# A minibinder at the surface of a SnoaL-like domain

The target was a SnoaL-like domain-containing protein from Pseudomonadota. Its binding site combined one face of a helix, parts of several strands and the neighbouring loops.

Target sequence: MPANGDVAELLQLSEESNAALLRGDADRYFALAPLADDFTLMSPFGGKPSRAKQVAEARQSLRQFFKDGTLSVELVQAYSAKDLVVLALIEWVRCAVGGLPAQDWQLRVTLVYRREHFAWRLAHRHADALGPGITLEHAAAIARGEYA

Starting binder, 70 residues: MKKRIIIIYFKNGYIVILIIKDGKVIHYVKKPDGSEDVMEFSEELFDFFSSPLLFYLLKNAGKIEIYDLD

In silico complex, binder last:
């Protein structure tokens, strides 16, 4: 039942919605990426997950938070079922964030879309920084609570 | 009544000032050319707006000051 059409549609929607957000067009973001009621966002910087209500309340501030951004998306893998699509992506971003000068932001991203009432909703976004990687020694130190 | 001020001095001359009081955060940026940007949001949104940016920016900061005021 899940078709290449659903994956292609959602990939395009994720690209269009996030590009709009990076330009400060929060209204278009939410129009293209309506959030599920149980939506969660896991930030690359840690902290508690954000919920749909928090993200919706952020709409006005999002117009100021991102400026002049551009995005390209690399699909790593899609996983499809009847009413669920998971996209594993790399987002290649350049954007001025929080009033700071534009810079590159490269992210590893997982998106979960769920079909509800014949429309796709974003149920989950998890992002972290696309870094050069760390050694096993460094990873073991982090696991012990020791940071470089 | 509590008030926290976080000031981050970046190596490129930018300064970010976060003023946290009465359930609100003022996110204030002073640029090297003397211009300023400001954004205000509820404190509940700190983890959404400032925590990710602050963590990244701490890696690039030259100096950080934190003041806790009554």
């Amino acid at each position: 039942m899940p078709a290449n059409g659903d994956v292609a549609e959602l990939l395009q929607l994720s690209e269009e919605s996030n590009a709009a957000l990076l330009r400060g067009d929060a209204d278009r973001y939410f129009a293209l990426a309506p959030l599920a009621d149980d939506f969660t966002l896991m930030s690359p910087f840690g902290g508690k997950p954000s919920r749909a209500k928090q993200v919706a309340e952020a709409r006005q501030s999002l117009r100021q938070f991102f400026k002049d951004g551009t995005l390209s998306v690399e699909l790593v893998q899609a996983y499809s079922a009847k009413d669920l699509v998971v996209l594993a992506l790399i987002e290649w971003v350049r954007c001025a964030v929080g009033g700071l000068p534009a810079q590159d932001w490269q992210l590893r991203v997982t998106l979960v879309y769920r079909r509800e009432h014949f429309a796709w909703r974003l149920a989950h976004r998890h992002a972290d920084a696309l870094g050069p990687g760390i050694t096993l020694e460094h990873a073991a130190a982090i696991a012990r609570g020791e940071y470089a | 009544m509590k008030k926290r001020i976080i000031i981050i001095y970046f190596k490129n001359g930018y300064i970010v000032i976060l003023i946290i009081k009465d359930g609100k955060v003022i996110h204030y940026v002073k640029k090297p050319d003397g211009s300023e940007d400001v954004m205000e949001f509820s404190e509940e949104l700190f983890d959404f707006f400032s925590s990710p940016l602050l963590f990244y920016l701490l890696k690039n900061a030259g100096k950080i000051e934190i003041y806790d005021l009554d």

All structures and binding outcomes described here were computed predictions, not measurements.

In the starting design, the binder's strands lay against a target loop, with Phe10, Tyr14, His27 and Val29 covering the target's Gly98 to Pro101. The binder's Met39, on strand 4, joined its helix residues Leu45, Phe48 and Phe49 against the target helix bearing Gln54 to Phe65. Farther along the binder's helix, Pro52 and Phe55 met the target's Phe45, and Tyr56 met the target's Gln103.

Every substitution was made in the binder. Each variant was built from the best design so far, called the parent, and compared with it.

## Along the binder's helix

With Leu45→Tyr and Leu53→Phe, the predicted interaction was about as strong as before. Leu45 had rested against the target's Gln54 and Ala58, whereas the tyrosine kept Gln54 and reached Lys48, Pro49 and Ser50. Leu53 had only grazed the target's Leu100, but the larger phenylalanine engaged it along with Phe45 and Trp105. The binder shifted, gaining contacts through its Met39, Phe41 and Glu44 while its Phe48 and Phe49 lost some hydrophobic packing. Gains and losses may have cancelled, and the starting design remained the parent.

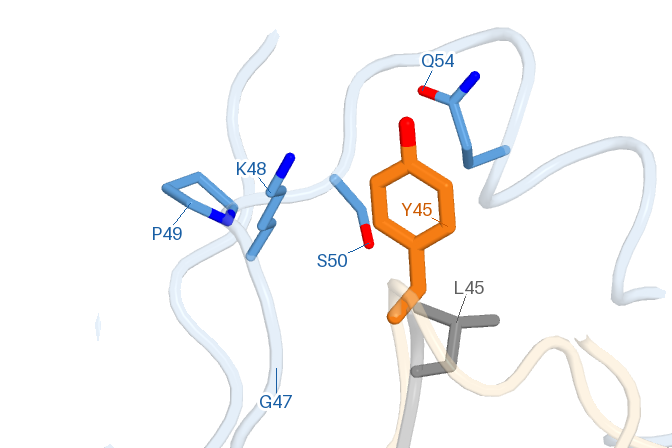
Leu45→Tyr near target Lys48, Pro49, Ser50 and Gln54, with the old binder laid onto the new pose, the old side chain gray, the new one orange and target residues blue. Each close-up shows one of several predicted models, with close polar atoms joined by dashes; some don't hold up in repeat predictions, and the text doesn't count them.

Phe55→Glu and Tyr56→Phe were assessed together, and the variant was predicted to underperform the parent. The original rings had touched the target's Phe45 and Gln103, respectively, but the variant could not be placed reliably. A carboxylate is a poor partner for an aromatic surface, which may explain the result, although removing the tyrosine hydroxyl could also have mattered. Neither substitution was kept.

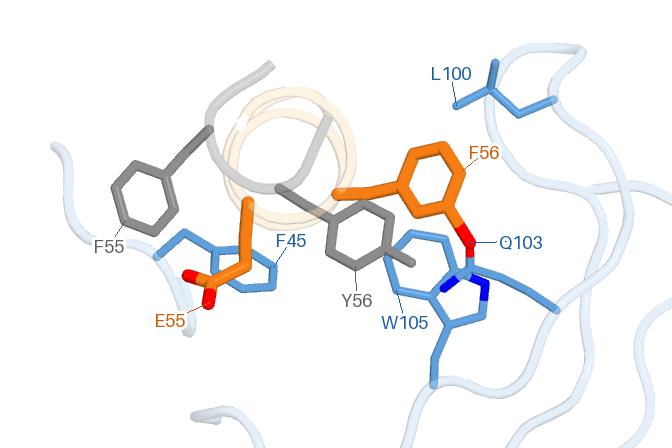
Phe55→Glu and Tyr56→Phe beside target Phe45, Leu100, Gln103 and Trp105.

Against this target, the Leu54→Lys variant was a better predicted binder than the parent. Neither side chain made a steady target contact from this helix position, so direct contacts did not explain the gain. Nearby, the binder's Tyr56 acquired a hydrogen bond to the backbone of target Pro101, suggesting an indirect effect on how the helix sat. This variant became the parent.

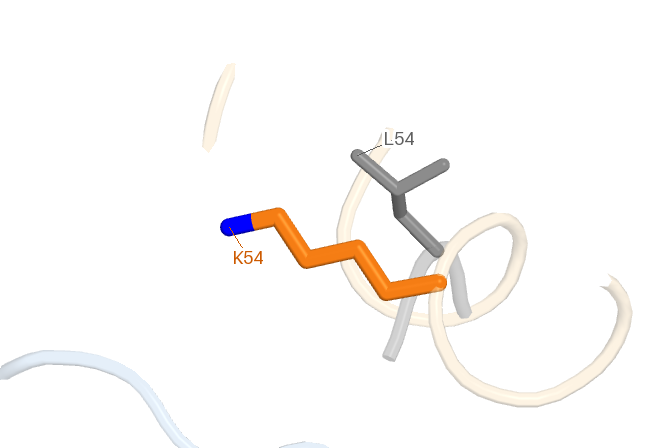
Leu54→Lys, with no target residue near enough to be drawn.

Within the binder's helix, Phe55→Pro decreased predicted affinity. The phenylalanine had lain against the target's Phe45 and Trp105, and with proline no dependable binding arrangement emerged. Proline offers much less hydrophobic surface and lacks the amide hydrogen used in helical hydrogen bonding, so both packing and helix shape may have suffered. Phe55 was retained.

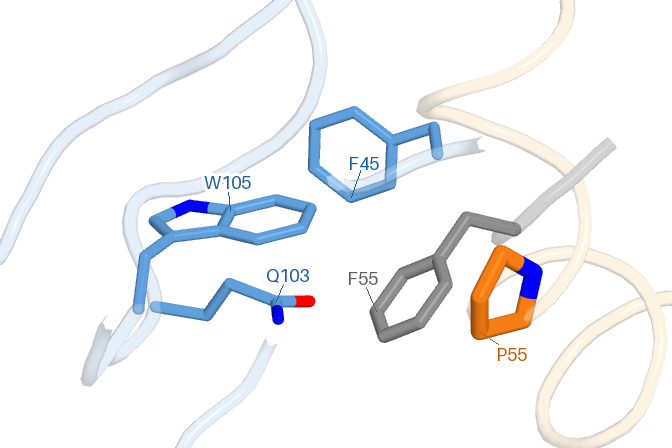
Phe55→Pro with target Phe45, Gln103 and Trp105.

Owing to the combination of Tyr14→Phe, Phe55→Gln and Tyr56→Phe, the modelled interaction was severely undermined. Tyr14, on strand 2, had covered the target's Leu100 and Pro101. Phe55 had met target Phe45 and Trp105, while Tyr56 had touched target Leu100, Gln103 and Trp105 and hydrogen-bonded to the Pro101 backbone. The variant's position on the target was uncertain. Losing the ring at 55 or the hydroxyl at 56 offered plausible causes, but no substitution was isolated, and all were discarded.

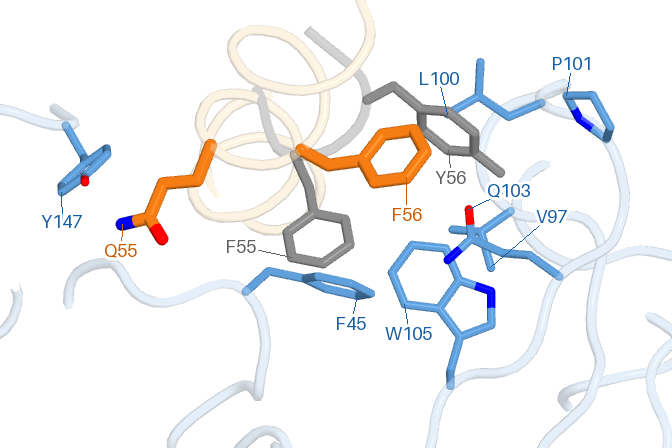
Phe55→Gln and Tyr56→Phe among target Phe45, Leu100, Pro101, Gln103 and Trp105.

## Facing the target's helix

When Met39→Lys and Phe55→Leu were assessed, the binder fell far short of the parent in predicted binding. Met39 had lain across the target's Ser61, Gln64 and Phe65, and Phe55 against its Phe45 and Trp105. No trustworthy complex was obtained for the variant. Lysine put a charge on a formerly nonpolar side chain, and leucine supplied less surface than a phenyl ring, so separate patches may have weakened together. The parent stood.

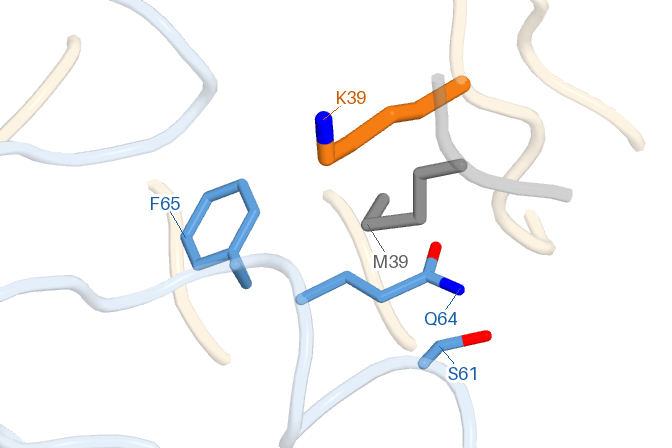
Met39→Lys facing target Ser61, Gln64 and Phe65.

The variant carrying Asn12→Ser and Met39→Asp was predicted to be a far worse binder than the parent. Asn12, in a binder loop, had merely brushed target Pro101, while Met39 had sat against the target's helix. The new contacts could not be established. A short, charged aspartate probably replaced methionine poorly beside target Phe65, though the serine's share was unknown. Both substitutions were dropped.

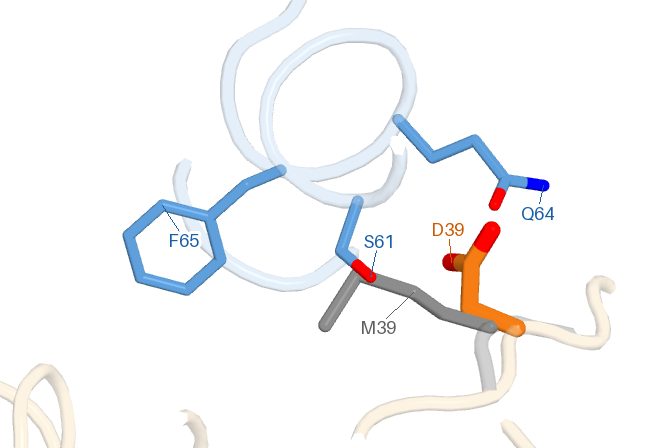
Met39→Asp near target Ser61, Gln64 and Phe65, with the variant laid onto the earlier design's pose.

In the binder's helix, Phe49→Leu lowered the expected affinity. The ring had spanned the target's Ala58, Ser61, Leu62 and Phe65, whereas the leucine variant had no well-defined placement. In this parent, the smaller side chain may have left too much of that helical face uncovered. The substitution was not adopted.

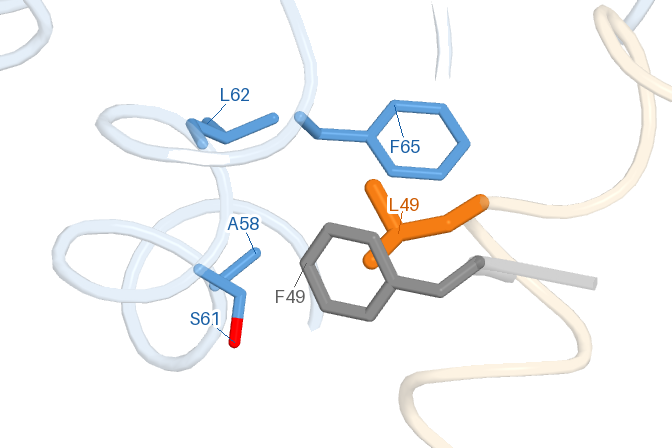
Phe49→Leu opposite target Ala58, Ser61, Leu62 and Phe65.

## The target's helix and its glycine-rich loop

Due to His27→Tyr, Leu45→Glu and Ser51→Gln, the predicted interaction was greatly reinforced. On strand 3, tyrosine preserved the histidine's contact with target Gly98 and the hydrogen bond to that residue's backbone. Leu45 had touched target Gln54, Glu57 and Ala58; glutamate kept Ala58 and hydrogen-bonded to target Ser61, a reasonable match for a partly polar surface. Ser51 had met target Phe45, and the longer glutamine reached target Ser43.

Elsewhere, the binder's Phe41 settled against target Ser61 and Phe65, and its Met39 exchanged target Ser61 for Gly98. A salt bridge from binder Asp37 to target Lys67 disappeared, as did a backbone hydrogen bond from binder Val38 to target Gln64. The gain could not be assigned to any one substitution, and all three passed into the new parent.

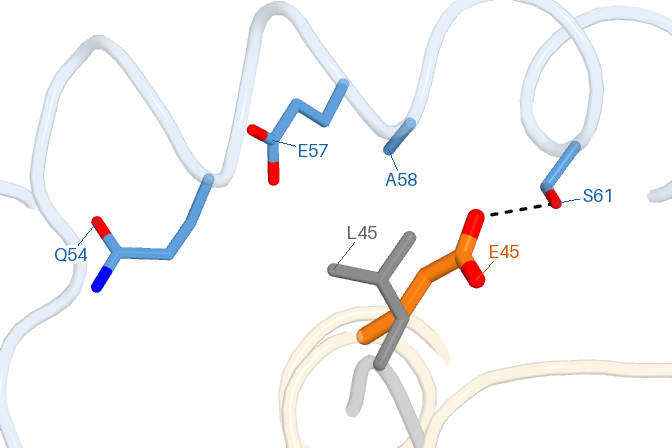
Leu45→Glu alongside target Gln54, Glu57, Ala58 and Ser61.

Tyr27→Arg was assessed alone, and the binder was predicted to underperform the parent by a wide margin. The tyrosine had lain on target Gly98 and bonded to its backbone, but the arginine variant found no convincing fit. Glycine leaves the backbone accessible, and a flat ring with a hydrogen-bonding group, whether histidine or tyrosine, probably suited it better than a flexible, charged chain. Tyr27 stayed.

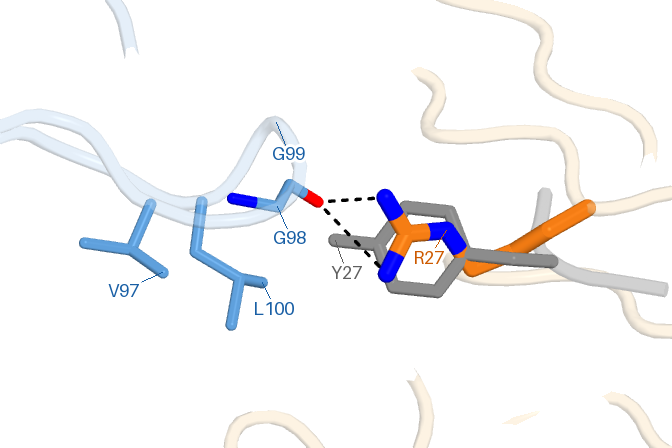
Tyr27→Arg beside target Val97, Gly98, Gly99 and Leu100.

Toward the target, the variant with Phe46→Trp and Phe49→Leu was a better modelled binder than the parent. Phe46 had made no lasting contact from the binder's helix, whereas the larger tryptophan reached target Phe65. Leu49 retained target Leu62 and Phe65 but gave up Ala58, Ser61 and Phe66. Since Phe49→Leu alone had been unfavorable, the tryptophan may have compensated for the smaller residue, although the parent had also changed in the meantime. Both substitutions were carried forward.

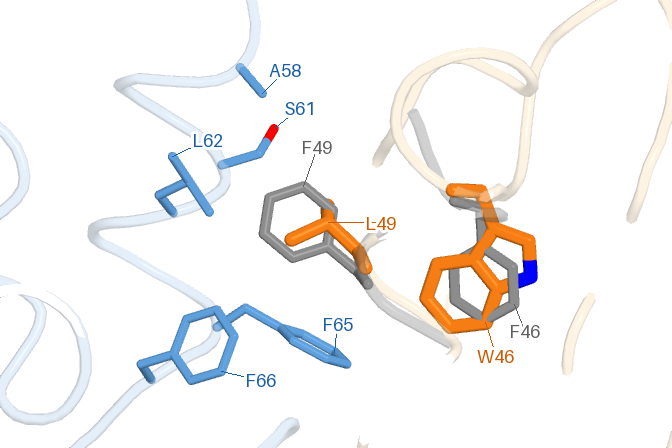
Phe46→Trp and Phe49→Leu with target Ala58, Ser61, Leu62, Phe65 and Phe66.

Within strand 4, Asp37→Glu left predicted affinity essentially unaltered. The aspartate had no stable target partner in this parent, and the longer glutamate only skimmed target Gly99. The binder's Leu49 also lost its contact with target Leu62. Keeping the same charge at the rim of the interface apparently changed little, and the parent was retained.

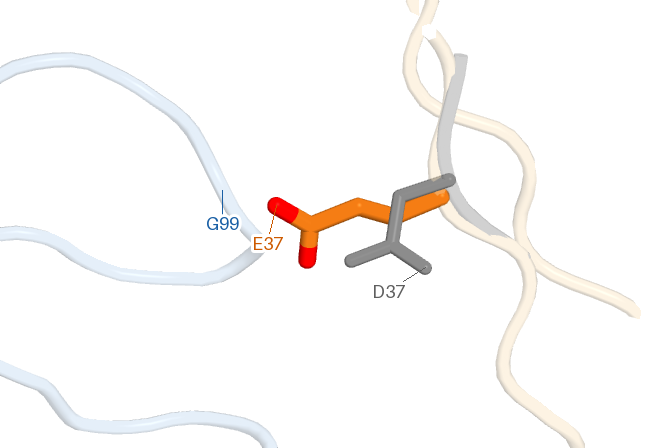
Asp37→Glu near target Gly99.

## The patch around the target's Phe45 and Trp105

With Phe55→Pro introduced into this parent, the computed interaction was undermined. By now Phe55 contacted the target's Pro44, Phe45, Trp105, Leu107 and Ala129, and its backbone hydrogen-bonded to target Gln103. Proline kept only Phe45. The binder's Gln51 also lost contact with target Ser43 and Pro44 and its hydrogen bond to the Phe45 backbone. New contacts from the binder's Leu53 and Lys54 apparently could not replace a ring that reached across the hydrophobic patch. The variant was set aside.

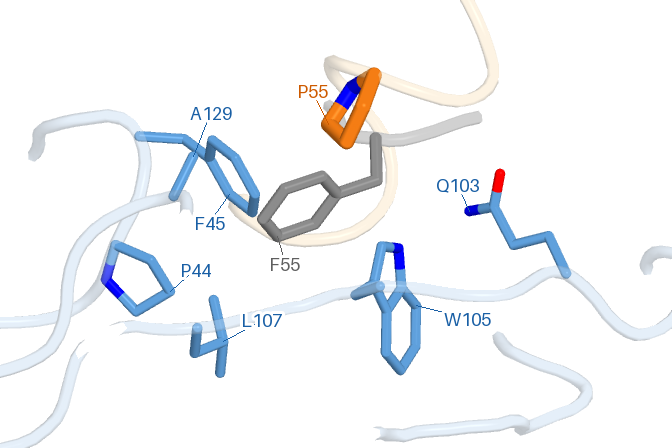
Phe55→Pro among target Pro44, Phe45, Gln103, Trp105, Leu107 and Ala129.

Assessed together, Pro52→Phe and Phe55→Pro gave a binder expected to perform far below the parent. Pro52 had fitted against target Phe66, Val97 and Trp105, yet the bulkier phenylalanine touched only Phe66. Pro55 reached just Phe45 and Trp105 on the target. The binder's Gln51 traded its hydrogen bond to the target's Phe45 backbone for bonds to Ser43 and Ser50. Moving the proline along the helix may have distorted its fit, and neither substitution was kept.

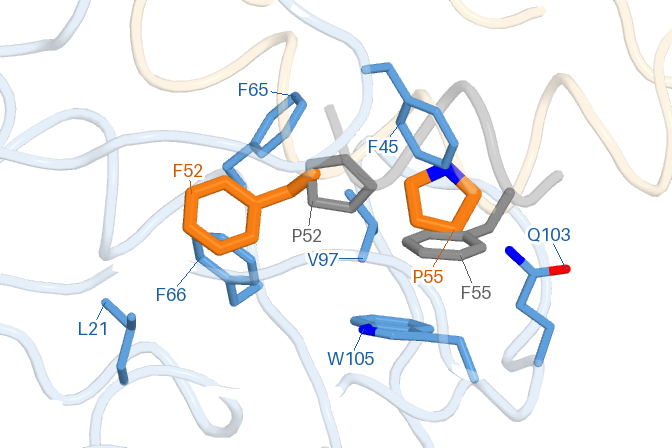
Pro52→Phe and Phe55→Pro with target Phe45, Phe65, Phe66, Val97 and Trp105.

The variant combining Pro52→Phe, Phe55→Pro and Leu58→Ala was a worse predicted binder than the parent. Phe52 again kept only target Phe66, and Pro55 only target Phe45. Farther along the helix, alanine still touched target Phe45, as Leu58 had. The setback was smaller than without the alanine, but the contacts did not clearly explain why; a new hydrogen bond from binder Lys54 to the backbone of target Gly46 may have helped. The parent was unchanged.

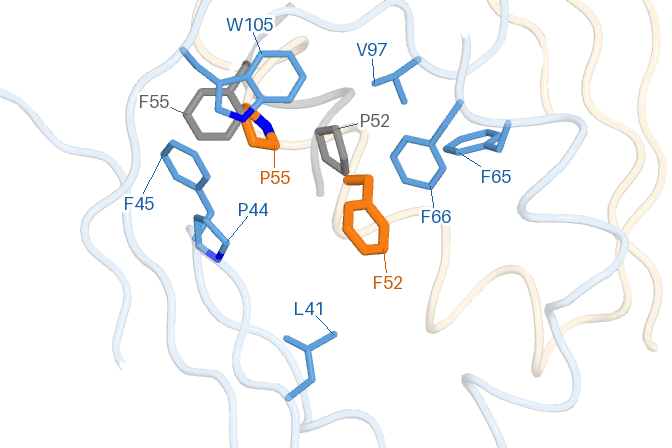
Pro52→Phe and Phe55→Pro near target Pro44, Phe45, Phe66, Val97 and Trp105.

## Across the binder's loop, strands and helix

In the loop between the binder's first two strands, Asn12→Asp did not appreciably alter predicted affinity. Both of these similarly sized residues made only glancing contact with target Pro101, so the added charge probably stayed exposed to solvent. A hydrogen bond from binder Asn60 to target Gln103 was lost without evident cost. Asn12 was kept.

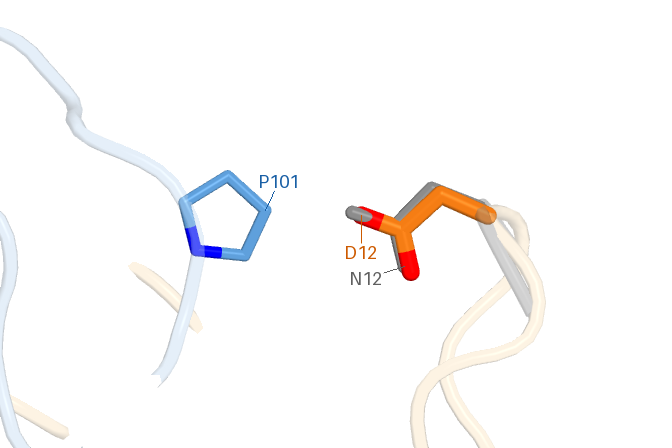
Asn12→Asp beside target Pro101.

As a result of Glu40→Tyr, Phe55→Pro and Leu57→Ile, the modelled interaction was weakened. Position 40, on strand 4, hardly reached target Ser61 with either side chain, and helix position 57 had no consistent target contact before or after. Proline again reduced the broad contacts of Phe55 to target Phe45 alone, and the binder's Gln51 lost its hold on target Pro44 and Phe45. The resemblance to Phe55→Pro alone suggested that proline was the main cause. None of these substitutions was carried forward.

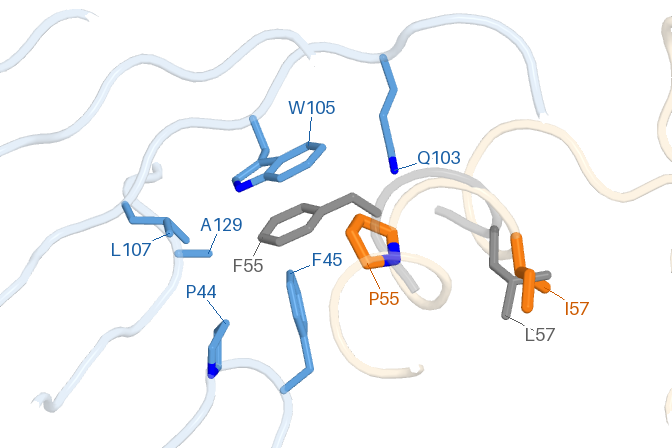
Phe55→Pro and Leu57→Ile with target Pro44, Phe45, Gln103, Trp105, Leu107 and Ala129.

Val16→Ile, Met39→Phe and Phe55→Pro were assessed, and the binder was predicted to underperform the parent greatly. On strand 2, isoleucine met target Leu100 just as valine had. Phe39 kept the methionine's contacts with target Gln64 and Gly98 and added Phe65, while the binder's Trp46 lost that same partner. Pro55 again held only target Phe45. Competition between the binder's Phe39 and Trp46 may have compounded the cost of proline, though an effect of Ile16 could not be excluded. The parent was retained.

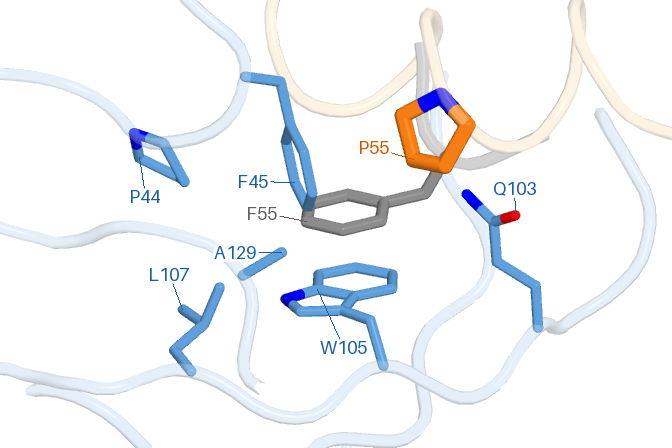
Phe55→Pro facing target Pro44, Phe45, Gln103, Trp105, Leu107 and Ala129.

## The interface as a whole

The best design carried His27→Tyr, Leu45→Glu, Phe46→Trp, Phe49→Leu, Ser51→Gln and Leu54→Lys. Its interface was modelled with confidence, and it was predicted to bind far better than the starting design.

Final sequence: MKKRIIIIYFKNGYIVILIIKDGKVIYYVKKPDGSEDVMEFSEEEWDFLSQPLKFYLLKNAGKIEIYDLD

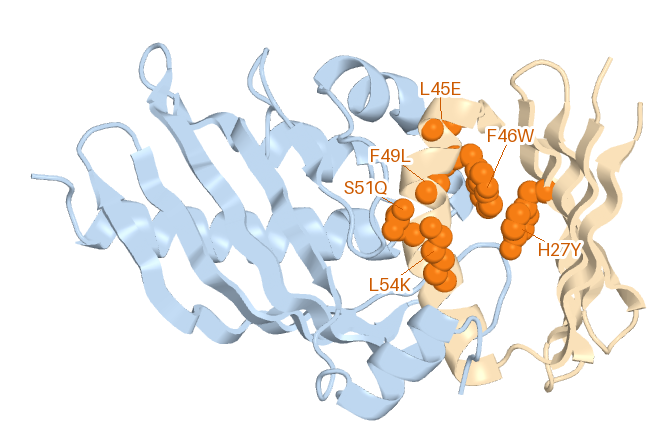
The whole final complex, with the target pale blue, the binder pale orange and side chains that differ from the start shown as orange spheres.

The predictions favored a binder helix that presented phenylalanine at 55 to the hydrophobic patch around the target's Phe45 and Trp105, with a compact proline at 52 beside it. Polar residues bordered this core: the binder's Gln51 bonded to the backbone of target Phe45 and Gly46, and lysine was preferred to leucine at binder position 54.

Against the target's helix, the favored design placed nonpolar Met39, Phe41, Trp46, Phe48 and Leu49, with Glu45 supplying a hydrogen bond to target Ser61. Leucine at 49 was favored only in the later background that included Trp46. At the target's Gly98 to Pro101 loop, the preferred arrangement had a hydrogen-bonding ring at binder position 27, while the binder's Phe10, Tyr14, Val16 and Tyr56 covered target Leu100.

Small changes at the binder's peripheral positions 12 and 37 made little predicted difference on their own. The predictions argued most directly against proline at 55 and arginine at 27. They also disfavored variants with a charge at 39, phenylalanine at 52 or other nonaromatic residues at 55, although those substitutions were seen only in combination with others.